Swapping side chains on a minibinder for a DUF1934 protein

The starting design is a 67-residue minibinder with two helices, and modelling finds no reliable way for it to sit on its target, a DUF1934 domain-containing protein from Negativicutes. None of these binders has been made or tested, so all structures and outcomes are computed.

Target sequence: MNKVIVSVVGTQKDVYGEENRIELLTVGRHYLKNGINYISYQDSESTGMEGTATLLKVGEDCVTLVRKGQVEHTQQFKLQESSSSLYRTPYGDMTLTILTNNLDISFGSASGTIDIGYELVVDGQWQSANHLYIKICADNNVCNAVN

Starting binder: SMSREEQIAEVRQAIANLEGHYRELQVEVAEARAAGNKRAAFYYKNASRLDEVLFKKYYSRLAELLS

This is the structural model for those sequences.
């Protein structure tokens, strides 16, 4: 289990045409198990997402993102497939459906990039067109720029 | 099994609870923006969009029960 630098850039365009962007640069941990690269990281309390831990499972043609905290959900990205999961809230449960239209995984020994384009549908209602760009660098290698 | 009247009351309570949660999220968005915390504002705004989906779900159920 090794330290890595995790860079995430996410963009979203919703039903109102509103475009939103997030950027995250943080330290995470990497390990390999049964041919799958696992990367875990946490958001700090200063982000308003306190207590949220993220686990990335990076396979050959599939990425699974698991978030645990105040809200728990799993998102699976696999090209040309829809993926549904349960999103539980104190006020009810919803089915999240991911429609992945772009998935480019270029991941080597503890370092790589993941480029994901997808649509989010919640209980049959389209929510947004989304893009995630994730860069993983081995510890002490320079992963200086979120760009 | 629940009566129709009990089901209506349950849905109305869920809507009331969701209204309170939605209002809290709007406060959190405003506070995050005032503090320049774009990531928190993004998180809370997205959560409020999910509440909007739940409102549609509950109001549809309520309309069905009242028909």
């Amino acid at each position: 289990m090794n330290k890595v630098i995790v860079s995430v850039v996410g963009t979203q365009k919703d039903v109102y045409g509103e475009e939103n962007r997030i950027e995250l640069l943080t330290v995470g941990r990497h390990y390999l198990k049964n041919g799958i690269n696992y990367i875990s990281y946490q958001d700090s309390e200063s982000t308003g997402m306190e207590g949220t831990a993220t686990l990335l499972k990076v396979g050959e043609d599939c990425v699974t993102l698991v978030r645990k905290g105040q809200v728990e959900h799993t998102q699976q990205f696999k090209l040309q497939e829809s993926s549904s999961s349960l999103y539980r809230t104190p006020y009810g449960d919803m089915t999240l459906t991911i429609l992945t239209n772009n998935l480019d995984i270029s991941f080597g020994s503890a370092s790589g990039t993941i480029d994901i384009g997808y649509e989010l549908v919640v209980d049959g209602q389209w929510q947004s067109a989304n893009h995630l760009y994730i860069k993983i660098c081995a510890d002490n290698n320079v992963c200086n720029a979120v760009n | 099994s629940m009566s129709r009247e009990e089901q209506i009351a349950e849905v109305r309570q869920a809507i009331a609870n969701l209204e309170g949660h939605y209002r809290e999220l709007q406060v959190e968005v405003a506070e995050a923006r005032a503090a320049g915390n774009k990531r928190a504002a993004f998180y809370y705004k997205n959560a409020s969009r999910l509440d909007e989906v739940l409102f549609k779900k509950y109001y549809s159920r309520l309309a069905e029960l009242l028909s």

Each round swaps binder residues in the best design so far and is compared with that design, which stays in place unless beaten.

Round 1. Phe42 and Tyr43 lie on helix 2, with no known partners while the pose is unsettled. Is binding impaired by Phe42Leu/Tyr43Asp?

Prediction: No, it is roughly preserved. Losing both rings leaves the pose unresolved, so no contacts can be compared.

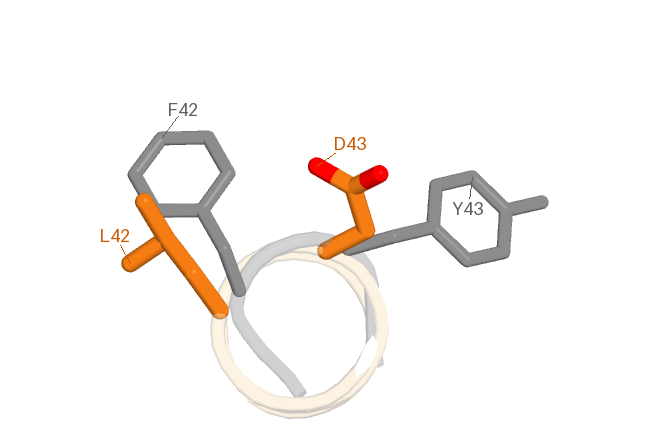
Phe42Leu/Tyr43Asp, with no target residue nearby; close-ups show old side chains in gray, new ones in orange and any target residues in blue. The close-ups each come from a single predicted structure, whose polar contacts are dashed; the text goes by what most predictions agree on, which may be fewer bonds.

Round 2. Where does Phe42Leu alone land relative to the best design so far?

Prediction: Probably below it. There is still no dependable pose to suggest why.

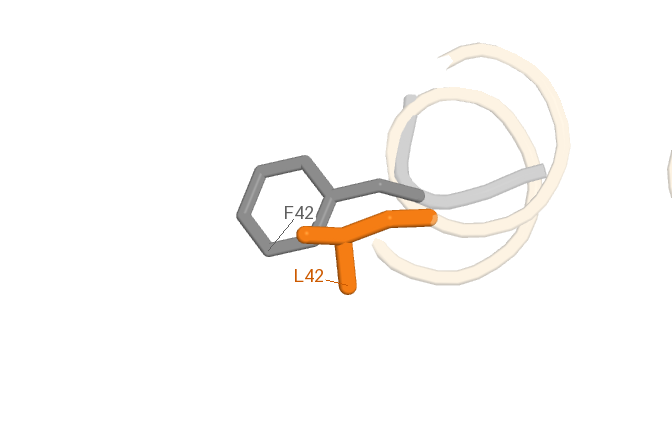
Phe42Leu, with no target residue in range.

Round 3. Tyr44, on helix 2, also has no assigned partner. Could Tyr44Ala weaken the interaction?

Prediction: Yes, it should weaken it. Alanine removes the ring, but the placement is too uncertain to show what that costs.

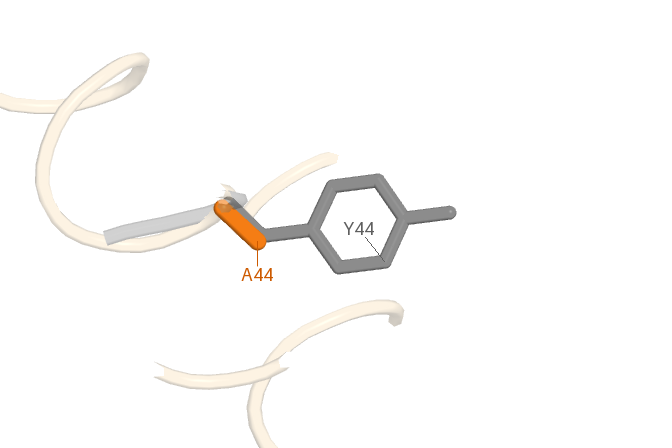
Tyr44Ala, with no target residue close by.

Round 4. Like Phe42, Lys56 is on helix 2 and has no established contacts. What is the expected outcome of Phe42Leu/Lys56Arg?

Prediction: Diminished binding. Arginine keeps the positive charge, but no clear pose emerges to explain the loss.

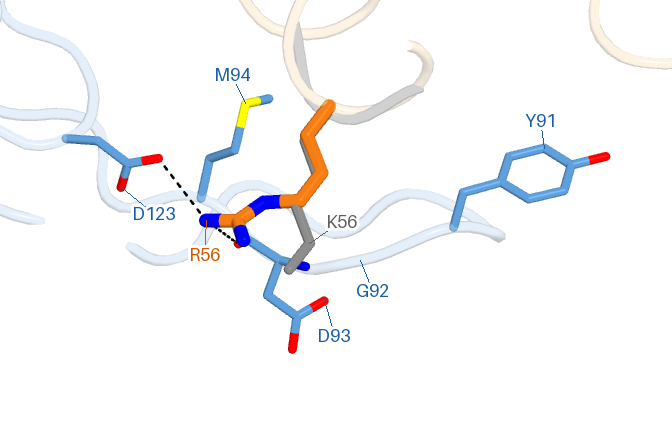
Lys56Arg near the target's Tyr91, Asp93 and Asp123.

Round 5. Leu18 on helix 1 and Leu54 on helix 2 have no defined partners. Would you say Leu18Phe/Leu54Ile pushes affinity up or down?

Prediction: Down. Both positions stay hydrophobic, and the unresolved pose cannot tell us which new shape matters.

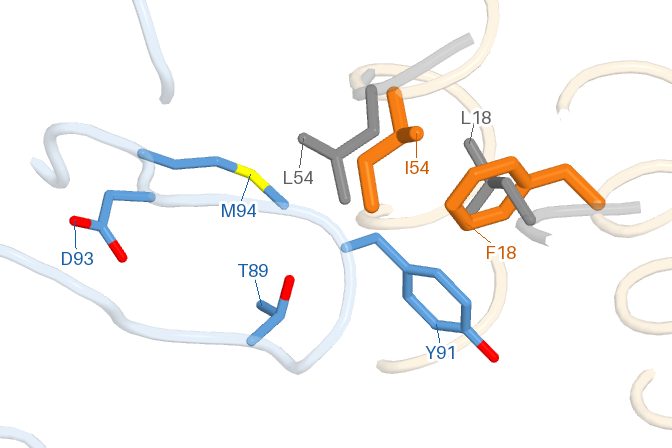
Leu18Phe/Leu54Ile with the target's Thr89, Tyr91, Asp93 and Met94.

Round 6. Arg39, on helix 2, is as unplaced as Leu18. Is binding impaired by Leu18Glu/Arg39Ser?

Prediction: Yes, impaired. The binder becomes more negative and still finds no firm seat, so the cause is unclear.

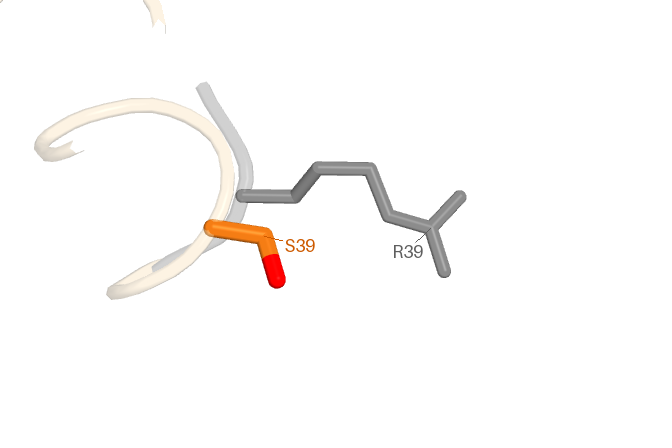
Arg39Ser, with no target residue near enough to draw.

Round 7. His21 on helix 1 and Leu50 on helix 2 lack known contacts. Where does His21Asn/Leu50Tyr land?

Prediction: Below the best design so far. Again, no trustworthy interface offers a reason.

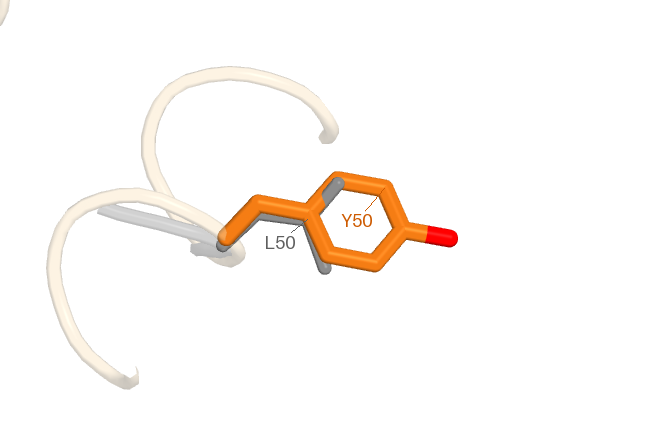
Leu50Tyr, with no target residue in range.

Round 8. Leu18 of helix 1 still has no identified partner. Could Leu18Ala weaken the interaction?

Prediction: Unlikely; it should strengthen it greatly, and this design is carried forward. A defined pose appears, with Ala18 just grazing the target's Tyr91. So faint a contact does not explain the gain, which may come indirectly from how the helices settle.

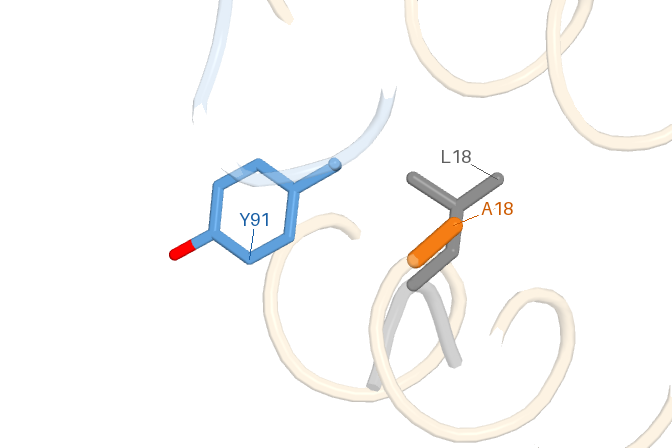
Leu18Ala beside the target's Tyr91.

Round 9. Val53, on helix 2, rests against the target's Val122. What is the expected outcome of Val53Gln?

Prediction: Greatly diminished binding, with no reliable pose. A longer, polar side chain probably suits this hydrophobic spot poorly.

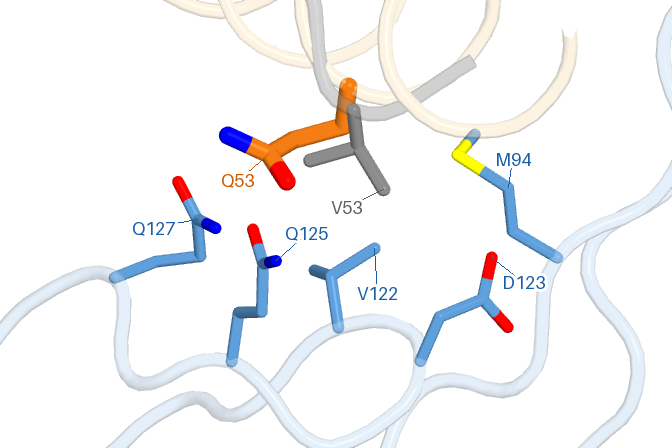
Val53Gln with the target's Met94, Val122, Asp123, Gln125 and Gln127.

Round 10. Arg33 on helix 1 brushes the target's Glu18, while Phe42 lies against the target's Gln12, Asn20 and Ile22. Do you think Arg33Lys/Phe42Tyr moves affinity up or down?

Prediction: Down. Tyr42 keeps the same partners and the binder's Ala40 picks up the target's Thr47, but Lys33 makes no lasting contact. Lysine's shorter reach or tyrosine's added hydroxyl could be responsible.

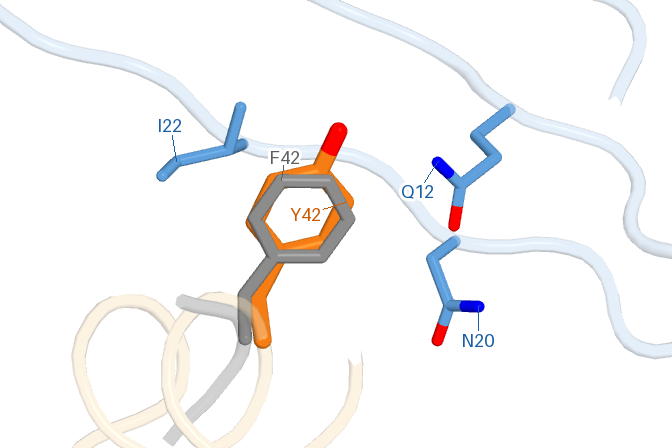
Phe42Tyr against the target's Gln12, Asn20 and Ile22.

Round 11. Glu28 on helix 1 has no steady partner, and Tyr44 only skims the target's Thr47 and Gly48. Is binding impaired by Glu28Gln/Tyr44Ser?

Prediction: Not at all; it is enhanced, and both swaps are kept. Neither new residue holds on to the target, but the binder's Arg39 now meets the target's Glu45, and its Val53 the target's Asp123. Shedding a negative charge near an acidic surface may help. Smaller size at 44 is no general answer, since alanine fared worse in the starting design.

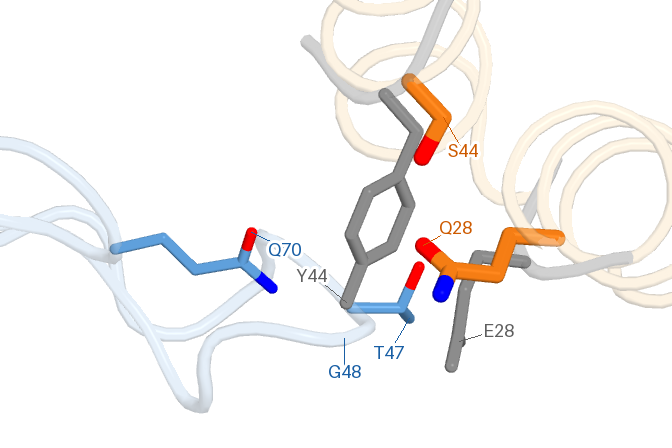
Glu28Gln/Tyr44Ser with the target's Thr47, Gly48 and Gln70.

Round 12. On helix 1, Ala18 grazes the target's Tyr91 and Ala34 has no regular contact. Where does Ala18Leu/Ala34Arg land?

Prediction: Above the best design so far, which it replaces. The restored Leu18 also only grazes the target's Tyr91, and Arg34 finds no steady partner, so contacts do not explain the gain. Added positive charge may contribute. Alanine at 18 is evidently not essential in this setting.

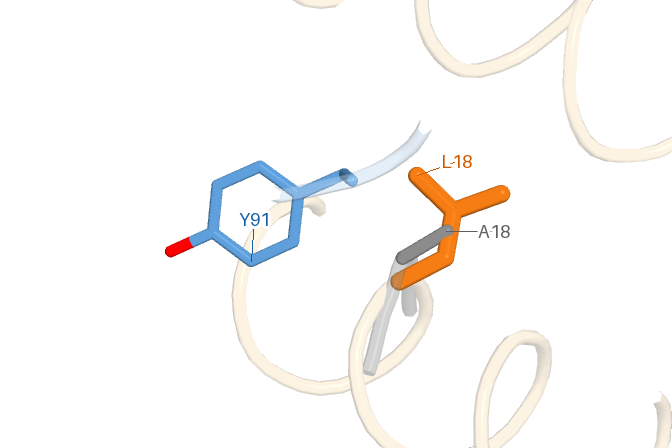
Ala18Leu beside the target's Tyr91.

Round 13. Val53 now nestles against the target's Met94, Val122, Asp123 and Gln125, and Leu54 against the target's Tyr91, Gly92 and Met94. Could Val53Leu/Leu54Phe weaken the interaction?

Prediction: Yes, it should weaken it sharply. Leu53 trades the target's Asp123 and Gln125 for Gln127, Phe54 spreads onto the target's Thr89 and Asp93, and Leu18 leans more on the target's Tyr91. However, the binder's Arg49 loses its hydrogen bond to the target's Gln12 and its packing against Asp14. The extra bulk may shift helix 2, gaining local contact at a cost further along.

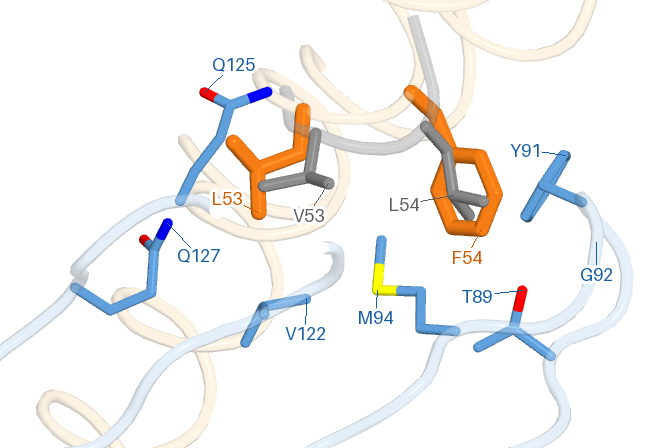
Val53Leu/Leu54Phe with the target's Tyr91, Met94, Val122 and Gln127.

Round 14. Asn17 on helix 1 lightly touches the target's Tyr91, and Leu50 sits against the target's Tyr87, Met94 and Val122. What is the expected outcome of Asn17Val/Leu50Lys?

Prediction: Much weaker binding, and the pose becomes uncertain. Burying a charge in that hydrophobic patch is a plausible cause, though the swaps are not separated.

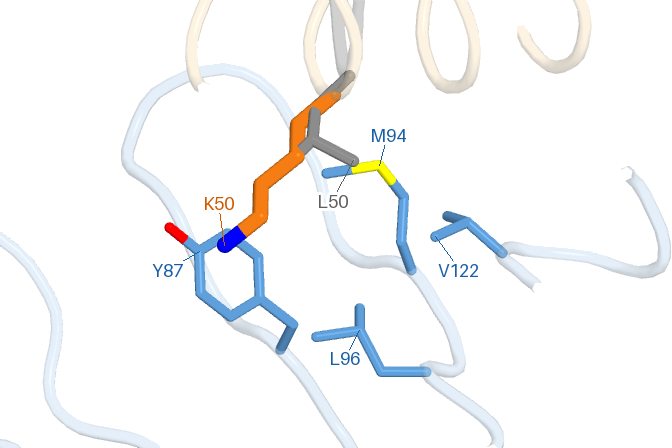
Leu50Lys with the target's Tyr87, Met94, Leu96 and Val122.

Round 15. On helix 2, Ala40 has no steady contact, and Phe42 covers the target's Gln12, Asn20 and Ile22. In your view, does Ala40Ile/Phe42Arg push affinity up or down?

Prediction: Down. Ile40 reaches the target's Gly48, and Arg42 keeps the ring's partners while hydrogen bonding to the target's backbone at Gly10 and Asn20. Yet the binder's Arg49 lets go of the target's Gln12 and loosens against Asp14, and its Glu52 loses a hydrogen bond to the target's Tyr16. The new bonds apparently do not repay these losses.

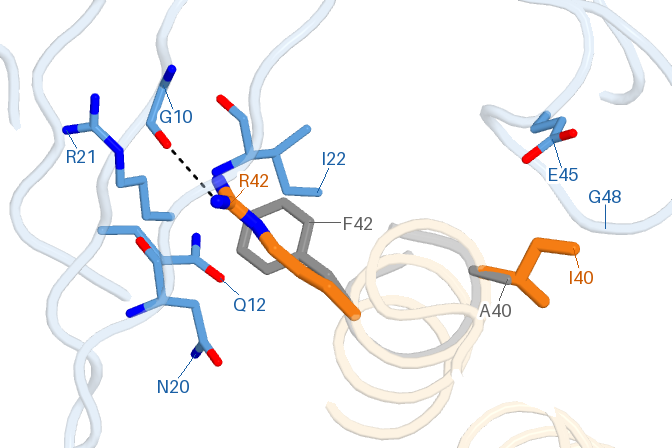
Ala40Ile/Phe42Arg with the target's Gly10, Gln12, Asn20, Ile22 and Gly48.

Round 16. Leu54 rests on the target's Tyr91, Gly92 and Met94. Lys57, also on helix 2, hydrogen bonds to the backbone of the target's Asp93 and forms a salt bridge with its Asp123. Is binding impaired by Leu54Met/Lys57Pro?

Prediction: Yes, severely, and no dependable pose remains. Proline cannot make lysine's bonds and tends to break helices, though methionine may share the blame.

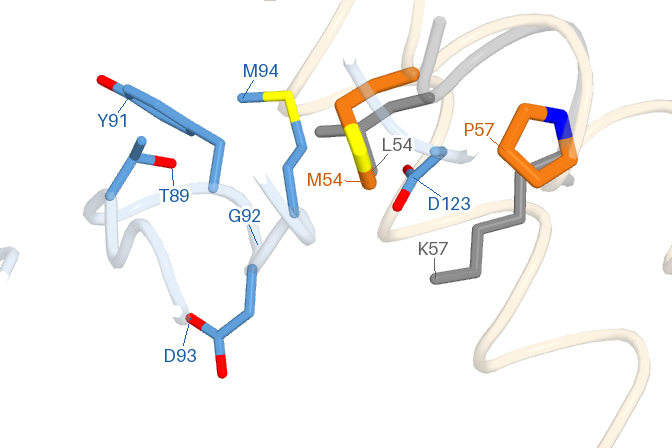
Leu54Met/Lys57Pro with the target's Tyr91, Asp93, Met94 and Asp123.

Round 17. Arg39 lies across the target's Ile22 and Leu24, hydrogen bonds to its Glu23 backbone and pairs with its Asp43. Leu54 keeps its place by the target's Met94. Where does Arg39His/Leu54His land?

Prediction: Far below the best design so far, without a settled pose. Histidine lacks arginine's reach and dependable charge and is more polar than leucine, so either site could suffer.

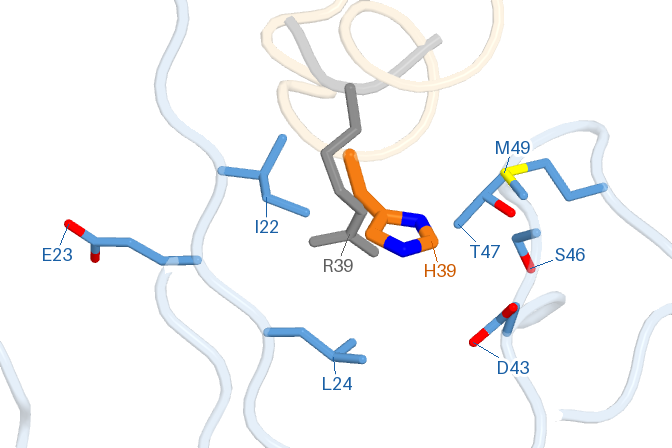
Arg39His with the target's Ile22, Glu23, Leu24 and Asp43.

Round 18. Glu52 on helix 2 hydrogen bonds to the target's Tyr16, and Leu54 contacts the target's Tyr91, Gly92 and Met94. Could Glu52Arg/Leu54Met weaken the interaction?

Prediction: Yes, it should weaken it greatly. The binder adopts a different pose, with Arg52 hydrogen bonded to the backbone of the target's Tyr91 and Met54 without a steady partner. Disturbing both anchors may undo the fit, so added positive charge is no sure benefit.

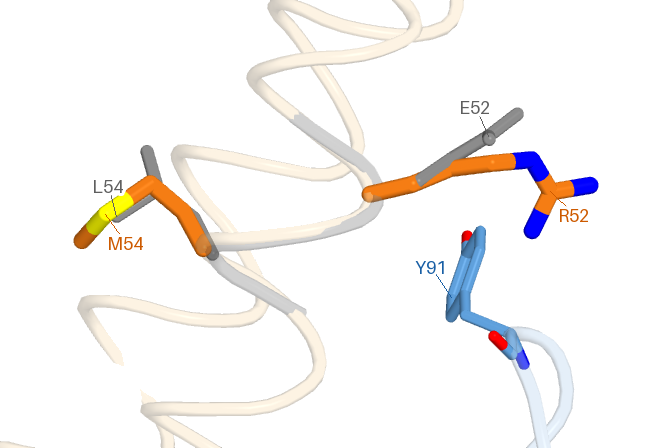
Glu52Arg/Leu54Met with the target's Tyr91.

The best design overall comes from round 12 and differs from the start by Glu28Gln/Ala34Arg/Tyr44Ser. It has a confidently modelled interface and is predicted to bind far better, although none of these new side chains steadily touches the target.

Final binder: SMSREEQIAEVRQAIANLEGHYRELQVQVAEARRAGNKRAAFYSKNASRLDEVLFKKYYSRLAELLS

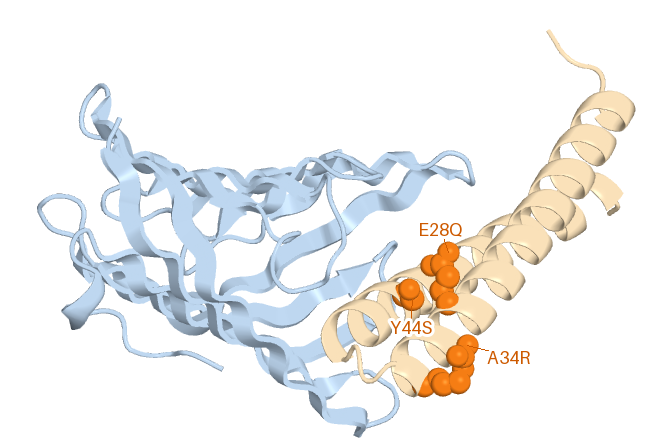
The final complex, with the target pale blue, the binder pale orange and the changed side chains as orange spheres.

The predictions favor a binder that lays helix 2 across the target's strands and adjoining loops. Its hydrophobic center is Leu50, Val53 and Leu54, modest aliphatic side chains covering the target's Tyr87, Tyr91, Met94 and Val122. The rings of the binder's Phe42 and Tyr43 cover the target's Ile22, with Tyr43 also hydrogen bonding to the target's Asp43.

Long, positive side chains suit the acidic rim: the binder's Arg33, Arg39, Arg49 and Lys57 pair with the target's Glu18, Asp43, Asp14 and Asp123, respectively. The binder's Glu52 supplies a hydrogen bond acceptor for the target's Tyr16, while its His21 and Tyr58 engage the target's Tyr91.

Although most swaps came in pairs, the predictions argue against polar or bulkier residues in the hydrophobic center, proline in helix 2, and new contacts that cost Arg49 its hold. They favor keeping the anchors and varying positions that touch the target little or not at all.